Substitutions in a minibinder against a Dietzia VapC toxin

The starting design is a 93-residue minibinder that sits with its strands and loops against a VapC family toxin from a type II toxin-antitoxin system of Dietzia. All structures and binding effects described here are computed, and none is measured.

Target sequence: MTVLLDTHLILWWMSGSPGVGPRSRALLSSSPSRYCSAVSIWEIALKKSRGKLDVVDGFEDQIPSMGMTHLPIDATHAAAVSAVSLPHRDPFDQLLVAQAQVDGLRLLTADAAILSAGLEFVLDARE

Starting binder sequence: GKKKYYLALAVVDDKKDPAKQEIKGVFMADLDKDTDLDELDKKVEKFLNKSKGNKYYASIINVKNLDQTPKDAKSKEEIFEFIKENVKKVLKQ

The predicted pose of the binder on its target:
Amino acid sequence: MTVLLDTHLILWWMSGSPGVGPRSRALLSSSPSRYCSAVSIWEIALKKSRGKLDVVDGFEDQIPSMGMTHLPIDATHAAAVSAVSLPHRDPFDQLLVAQAQVDGLRLLTADAAILSAGLEFVLDARE
Amino acid sequence: GKKKYYLALAVVDDKKDPAKQEIKGVFMADLDKDTDLDELDKKVEKFLNKSKGNKYYASIINVKNLDQTPKDAKSKEEIFEFIKENVKKVLKQ
């Protein structure tokens, strides 16, 4: 099973923290692939530039060391955003959902707004 | 050691509601036999002083199998003690 992590879970996974639920931790540890989207790299870099998150320069180079694989974004993903309907208009979340749909991935998230959309490919990280 | 490890730290603004906890900083450093512990301590101190939070997570992670030695800490001092107790142990491997 291949899993795409949302940005919040990437940060918890990078830190080795307990913020990921036990079923989700077991899933991630047993999965052959854990994906980190370029969208999440962009969101983290933007938060760093705005002083909202302190993370080392070159943090993206540590993604493979942490058992994750970089996943690129292309025009097909960007165009697919127009079909995404979420309760809020967070562009990072919209693009992550679009990418999961286009690439046939399961999106693991604890975000209540994303979970409330009832999308079949979205998994609840709180479990 | 032959296995790659890293030290991961998070500084968190700990909220009563876990869903509202906010990560304020993440630090990562590769650990190998050439790691200078004094330099590591300086980098960690700089990170902890820069990141504003009230709770800390630390872990030493084996990147080959994702095994972790985790630490829940309420102070910067607990983080430095964790490093002192655990980093030398993994550097011997």

Lys24 and Val26, in the binder's second strand, form backbone hydrogen bonds with target Asp54, which also meets binder Phe47, Lys50 and Ser51. Binder Val12, Gln21, Ile23 and Tyr57 gather around target Trp12, while binder Tyr6 and Met28 rest against target Met66. Each variant is compared with the parent sequence, meaning the best design up to that point.

1. Q: What is the predicted impact of Lys50→His + Tyr57→Trp on binding strength? A: It is essentially unaffected. In the binder's first helix, His50 gives up the lysine's salt bridge to target Asp54. In the third strand, Trp57 loses target Trp12 but keeps Ser17 and Pro18, and hydrogen bonds to the backbone of Ser15 and Gly16. Gains and losses may cancel, and the parent sequence stays.

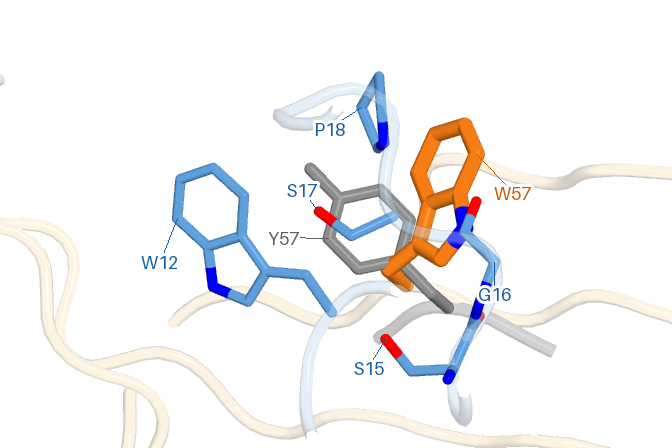
Tyr57→Trp beside target Trp12 and Ser15 to Pro18, with the old side chain gray, the new one orange and target residues blue. Dashes in these pictures mark polar contacts in a single prediction; the text goes by what most predictions agree on, which may be fewer bonds.

2. Q: Does Gln21→Asn + Ile61→Val bring about stronger predicted binding? A: No, it roughly matches the parent sequence, which is retained. The shorter Asn21, in a binder loop, only grazes target Trp12, and position 61 in the third strand loses a faint contact with target Gly16. Binder Ala10 gains contact with target Ser15.

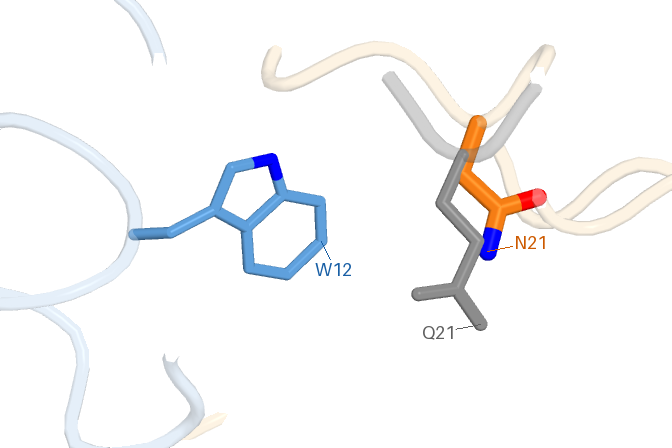
Gln21→Asn beside target Trp12.

3. Q: Good or bad for predicted binding: Val26→Pro + Ser59→His? A: Very bad, and the pair is dropped. No reliable bound arrangement emerges. Binder Val26 had touched target Met14 and paired with the Asp54 backbone, and proline lacks the amide hydrogen used in such pairing. That is a plausible cause, although a bulky His59 in the third strand could also crowd target Ser15 and Gly16.

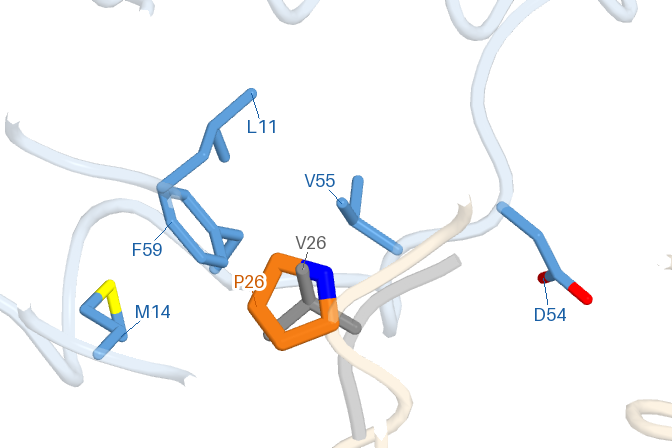
Val26→Pro with target Leu11, Met14, Asp54, Val55 and Phe59.

4. Q: How would Ala8→Ser change the binder's engagement with the target? A: It leaves modelled engagement about the same. This first-strand position still lies against target Ser15, and the new hydroxyl bonds to the backbone of Met14 and Ser15. Binder Gln68 also gains a hydrogen bond to target Arg25. These bonds may only repay the cost of shedding water. Ala8 stays.

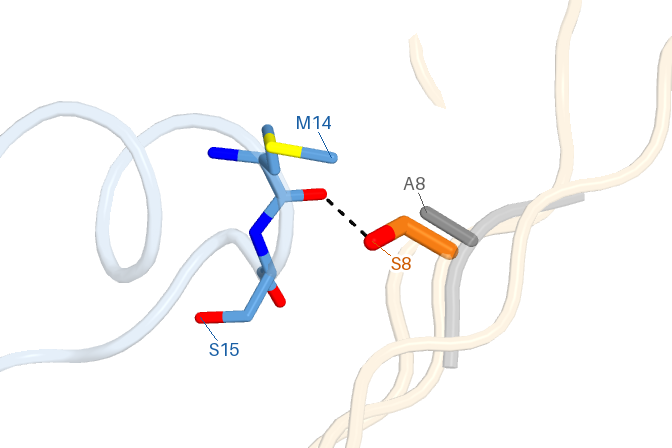
Ala8→Ser next to target Met14 and Ser15.

5. Q: If we introduce Lys4→Tyr + Tyr57→Gly, should we expect the binder to improve? A: No, expect a steep decline. The variant cannot be placed on the target with confidence and is discarded. Lys4, in the first strand, had no consistent target contact, whereas binder Tyr57 covered target Trp12, Ser17 and Pro18. Losing that ring is the likelier cause, though the pair does not isolate it.

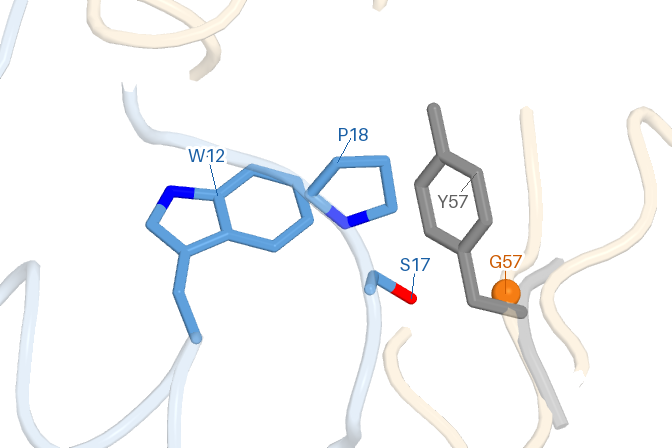
Tyr57→Gly with target Trp12, Ser17 and Pro18.

6. Q: Does the Ser51→Phe variant bind less well than the parent sequence? A: No, it is predicted to bind better and becomes the new parent sequence. This binder loop residue exchanges a hydrogen bond to target Asp54 for packing against it. The ring may offer a broader surface, but binder Val26, Met28 and Phe47 lose touch with target Met14, Met66 and Asp54, respectively, so the contacts do not fully explain the gain.

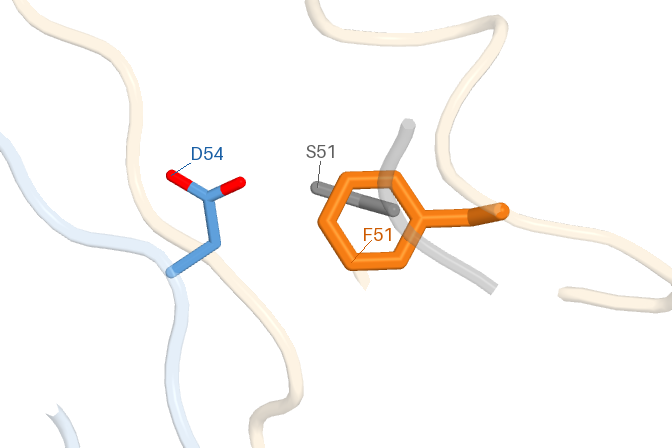
Ser51→Phe beside target Asp54, with the old binder laid onto the new pose.

7. Q: What impact does Tyr6→Leu + Gly25→Lys have on computed binding strength? A: Hardly any, so neither is kept. Leu6, in the first strand, touches target Met66 as the tyrosine did. Lys25, in the second, forms a salt bridge with target Asp54, while binder Lys50 loses its own bridge and Phe51 its packing there. One partner for the aspartate seems simply to replace another.

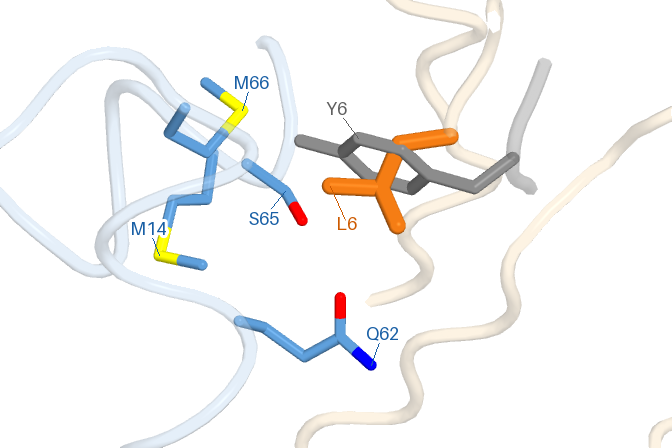
Tyr6→Leu with target Met14, Gln62, Ser65 and Met66.

8. Q: Does Tyr6→His + Ile23→Val bring about stronger binding than the parent sequence? A: Yes, stronger binding is predicted, and both are carried forward. Binder His6 keeps target Met66 and adds Gln62 and Ser65, polar helix residues that may suit a small polar ring. Binder Val23, in a loop, keeps target Leu11 and trades Trp12 for Leu53, while neighbouring Glu22 gains a hydrogen bond to target His8. Neither substitution can be credited alone.

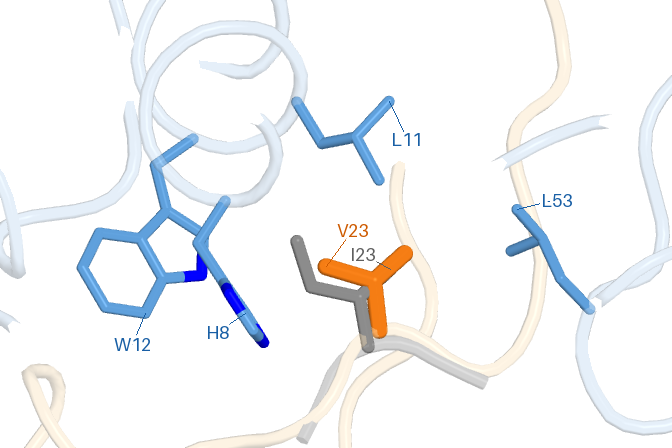
Ile23→Val among target His8, Leu11, Trp12 and Leu53.

9. Q: Good or bad for binding: Met28→Pro? A: Neither, by prediction, so the parent sequence stands. In the second strand, proline keeps target Gln62 and exchanges Met14 for Val56 and Phe59. Binder Val26 also reaches target Val55 and Phe59. The new hydrophobic contacts appear to be worth about as much as the old.

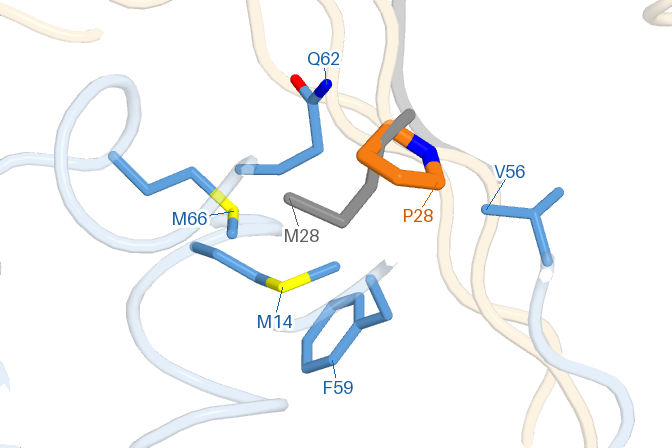
Met28→Pro with target Met14, Val56, Phe59, Gln62 and Met66.

10. Q: How would Gln21→Val + Gly25→Tyr change engagement with the target? A: It greatly weakens predicted engagement, and neither is kept. Binder Gln21 had only brushed target His8 and Trp12, as Gly25 had target Leu53 and Asp54. Tyrosine might crowd the backbone pairing, or valine might unsettle the loop, but the variant yields no trustworthy complex to settle the question.

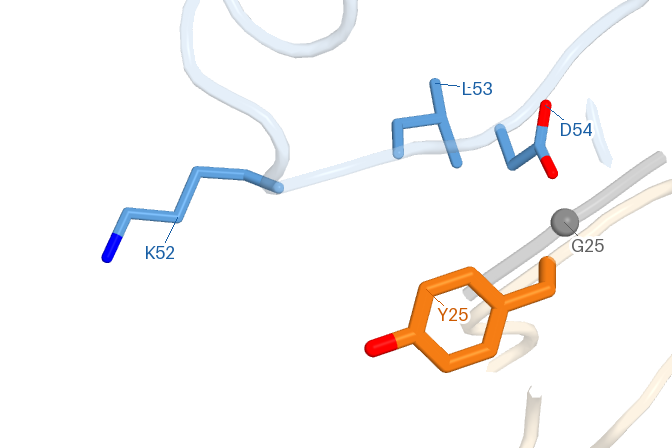
Gly25→Tyr near target Lys52, Leu53 and Asp54.

11. Q: If we introduce Tyr57→Lys + Asp72→Pro, should we expect improvement? A: No, expect a large decline, leaving the parent sequence in place. Binder Lys57 reaches target Trp12 and hydrogen bonds to Ser17, but the ring's packing across target Ser15, Ser17 and Pro18 is gone. A flexible chain probably covers this loop poorly. Pro72 loses a marginal contact with target Pro18 and could also distort the binder's fourth strand.

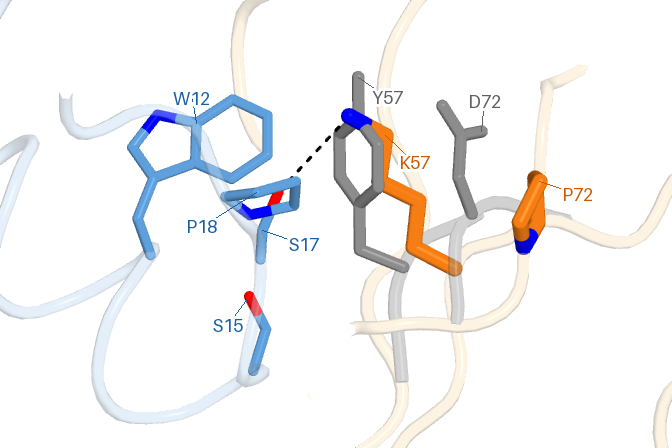
Tyr57→Lys + Asp72→Pro with target Trp12, Ser15, Ser17 and Pro18.

12. Q: Does the Leu9→Phe + Ala58→Val variant bind less well than the parent sequence? A: Yes, far less well in the prediction, and it is set aside. First-strand position 9 only skims target Ser15 before and after. Third-strand position 58 loses its backbone hydrogen bond to that serine, suggesting that added bulk at either site disturbs a close fit.

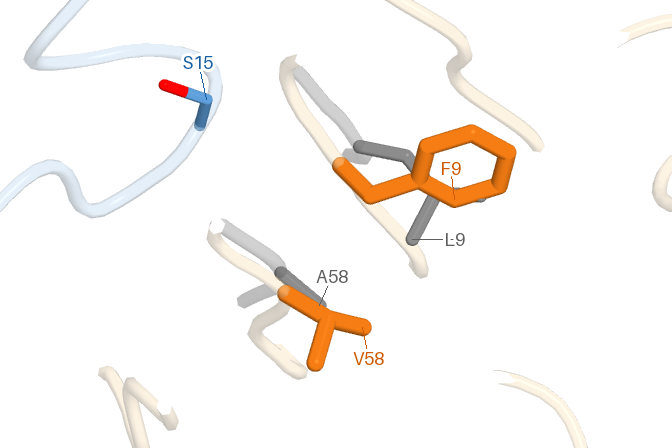
Leu9→Phe + Ala58→Val beside target Ser15.

13. Q: What is the impact of Gln21→Leu on binding strength? A: Predicted strength falls sharply, so Gln21 stays. Leucine lies more fully against target Trp12, yet binder Pro18 loses target Pro18, binder Ala19 loses target Arg126, and binder Glu22 loses its hydrogen bond to target His8. The hydrophobic side chain may pull the loop out of position, gaining locally at its neighbours' expense.

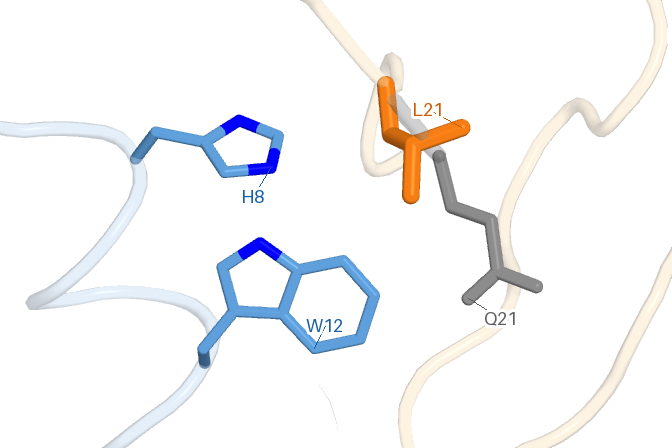
Gln21→Leu next to target His8 and Trp12.

14. Q: Does Ala19→Asn + Pro70→Tyr bring about stronger binding? A: No, computed binding weakens, and the pair is dropped. In the binder loop, Asn19 keeps target Arg126 and adds Ala110, while fourth-strand Tyr70 settles against target Gly16. However, binder Glu22 loses both its hydrogen bond and its packing with target His8, which may outweigh those additions.

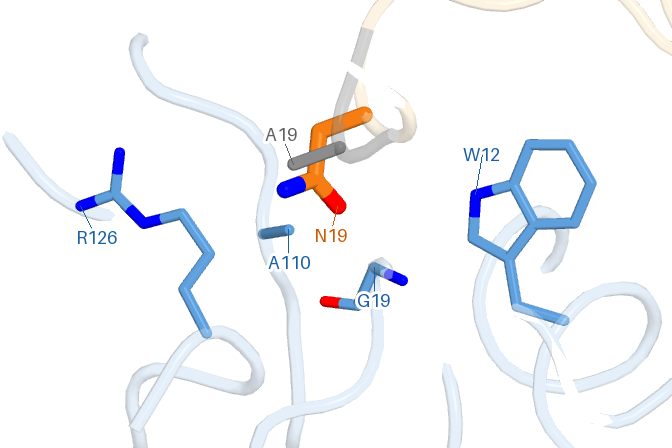
Ala19→Asn with target Trp12, Gly19, Ala110 and Arg126.

15. Q: Good or bad for predicted binding: Ala8→Gly + Met28→Pro? A: Very good, and this becomes the parent sequence. Binder Gly8 largely gives up the alanine's contact with target Met14, and Pro28 again exchanges that methionine for target Val56 and Phe59. Binder Val26 gains target Leu11 and Met14, and binder His6 hydrogen bonds to target Gln62. Proline alone is neutral on the same background in variant 9, so glycine makes the difference, by itself or together with proline. Removing a methyl group may let the strands settle closer.

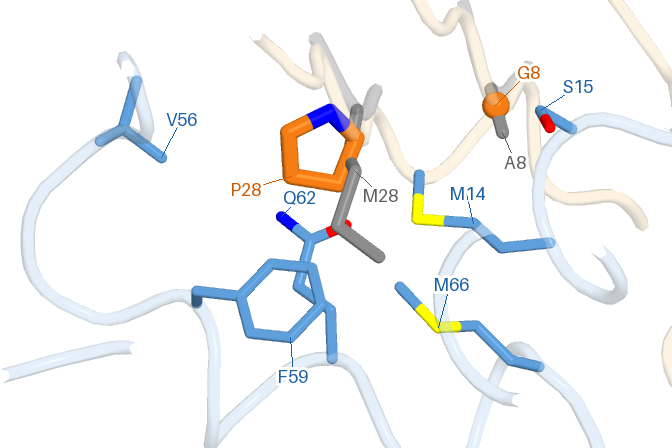
Ala8→Gly + Met28→Pro with target Met14, Ser15, Val56, Phe59, Gln62 and Met66.

16. Q: How would Phe51→Val + Tyr57→Lys change engagement with the target? A: It severely weakens modelled engagement, and neither is adopted. Binder Val51 still rests on target Asp54, but Lys57 keeps only a glancing contact with target Ser15 and loses Ser17 and Pro18. Binder His6 also loses its bond to target Gln62. The missing ring at 57 is again the suspect, though valine may contribute.

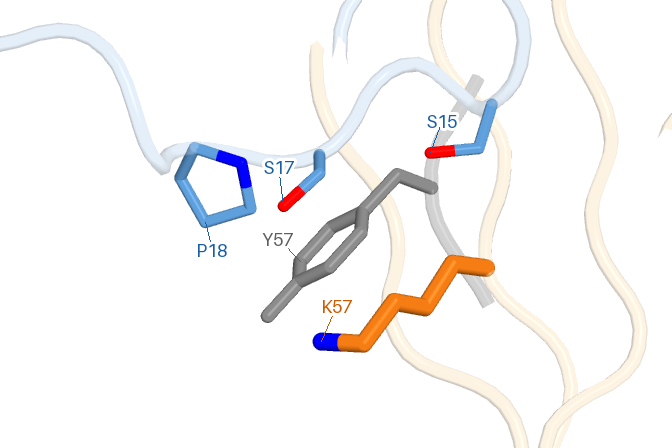
Tyr57→Lys beside target Ser15, Ser17 and Pro18.

The best design overall is variant 15, which is predicted to bind far better than the start and has a confidently modelled interface. It carries Tyr6→His + Ala8→Gly + Ile23→Val + Met28→Pro + Ser51→Phe.

Final binder sequence: GKKKYHLGLAVVDDKKDPAKQEVKGVFPADLDKDTDLDELDKKVEKFLNKFKGNKYYASIINVKNLDQTPKDAKSKEEIFEFIKENVKKVLKQ

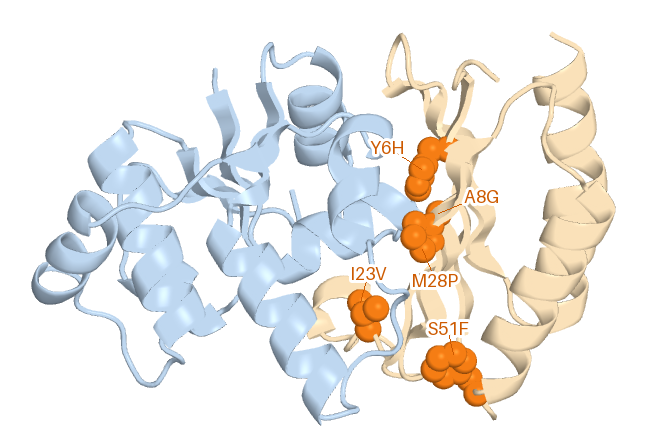
The whole final complex, with the target pale blue, the binder pale orange and side chains that differ from the start as orange spheres.

Against this target, the predictions favor a binder anchored by backbone hydrogen bonds, from binder Lys24 and Val26 to target Asp54 and from binder Ala58 to target Ser15. Compact hydrophobic residues at binder positions 23, 26 and 28 cover target Leu11, Met14, Leu53, Val55, Val56 and Phe59, with glycine at 8 and proline at 28 favored as a pair. Around this patch, the preferred design places His6 against target Gln62, Ser65 and Met66, Phe51 against target Asp54, and Glu22 within bonding reach of target His8. Binder position 57 appears to need an aromatic ring over target Ser17 and Pro18, and position 21 a polar side chain.

The predictions disfavor leucine at binder position 21 and, on the evidence of paired substitutions only, glycine or lysine at 57, proline at 26 and extra bulk around 9 and 58. An added contact is not enough on its own, so each substitution is best judged by what also happens across the rest of the interface.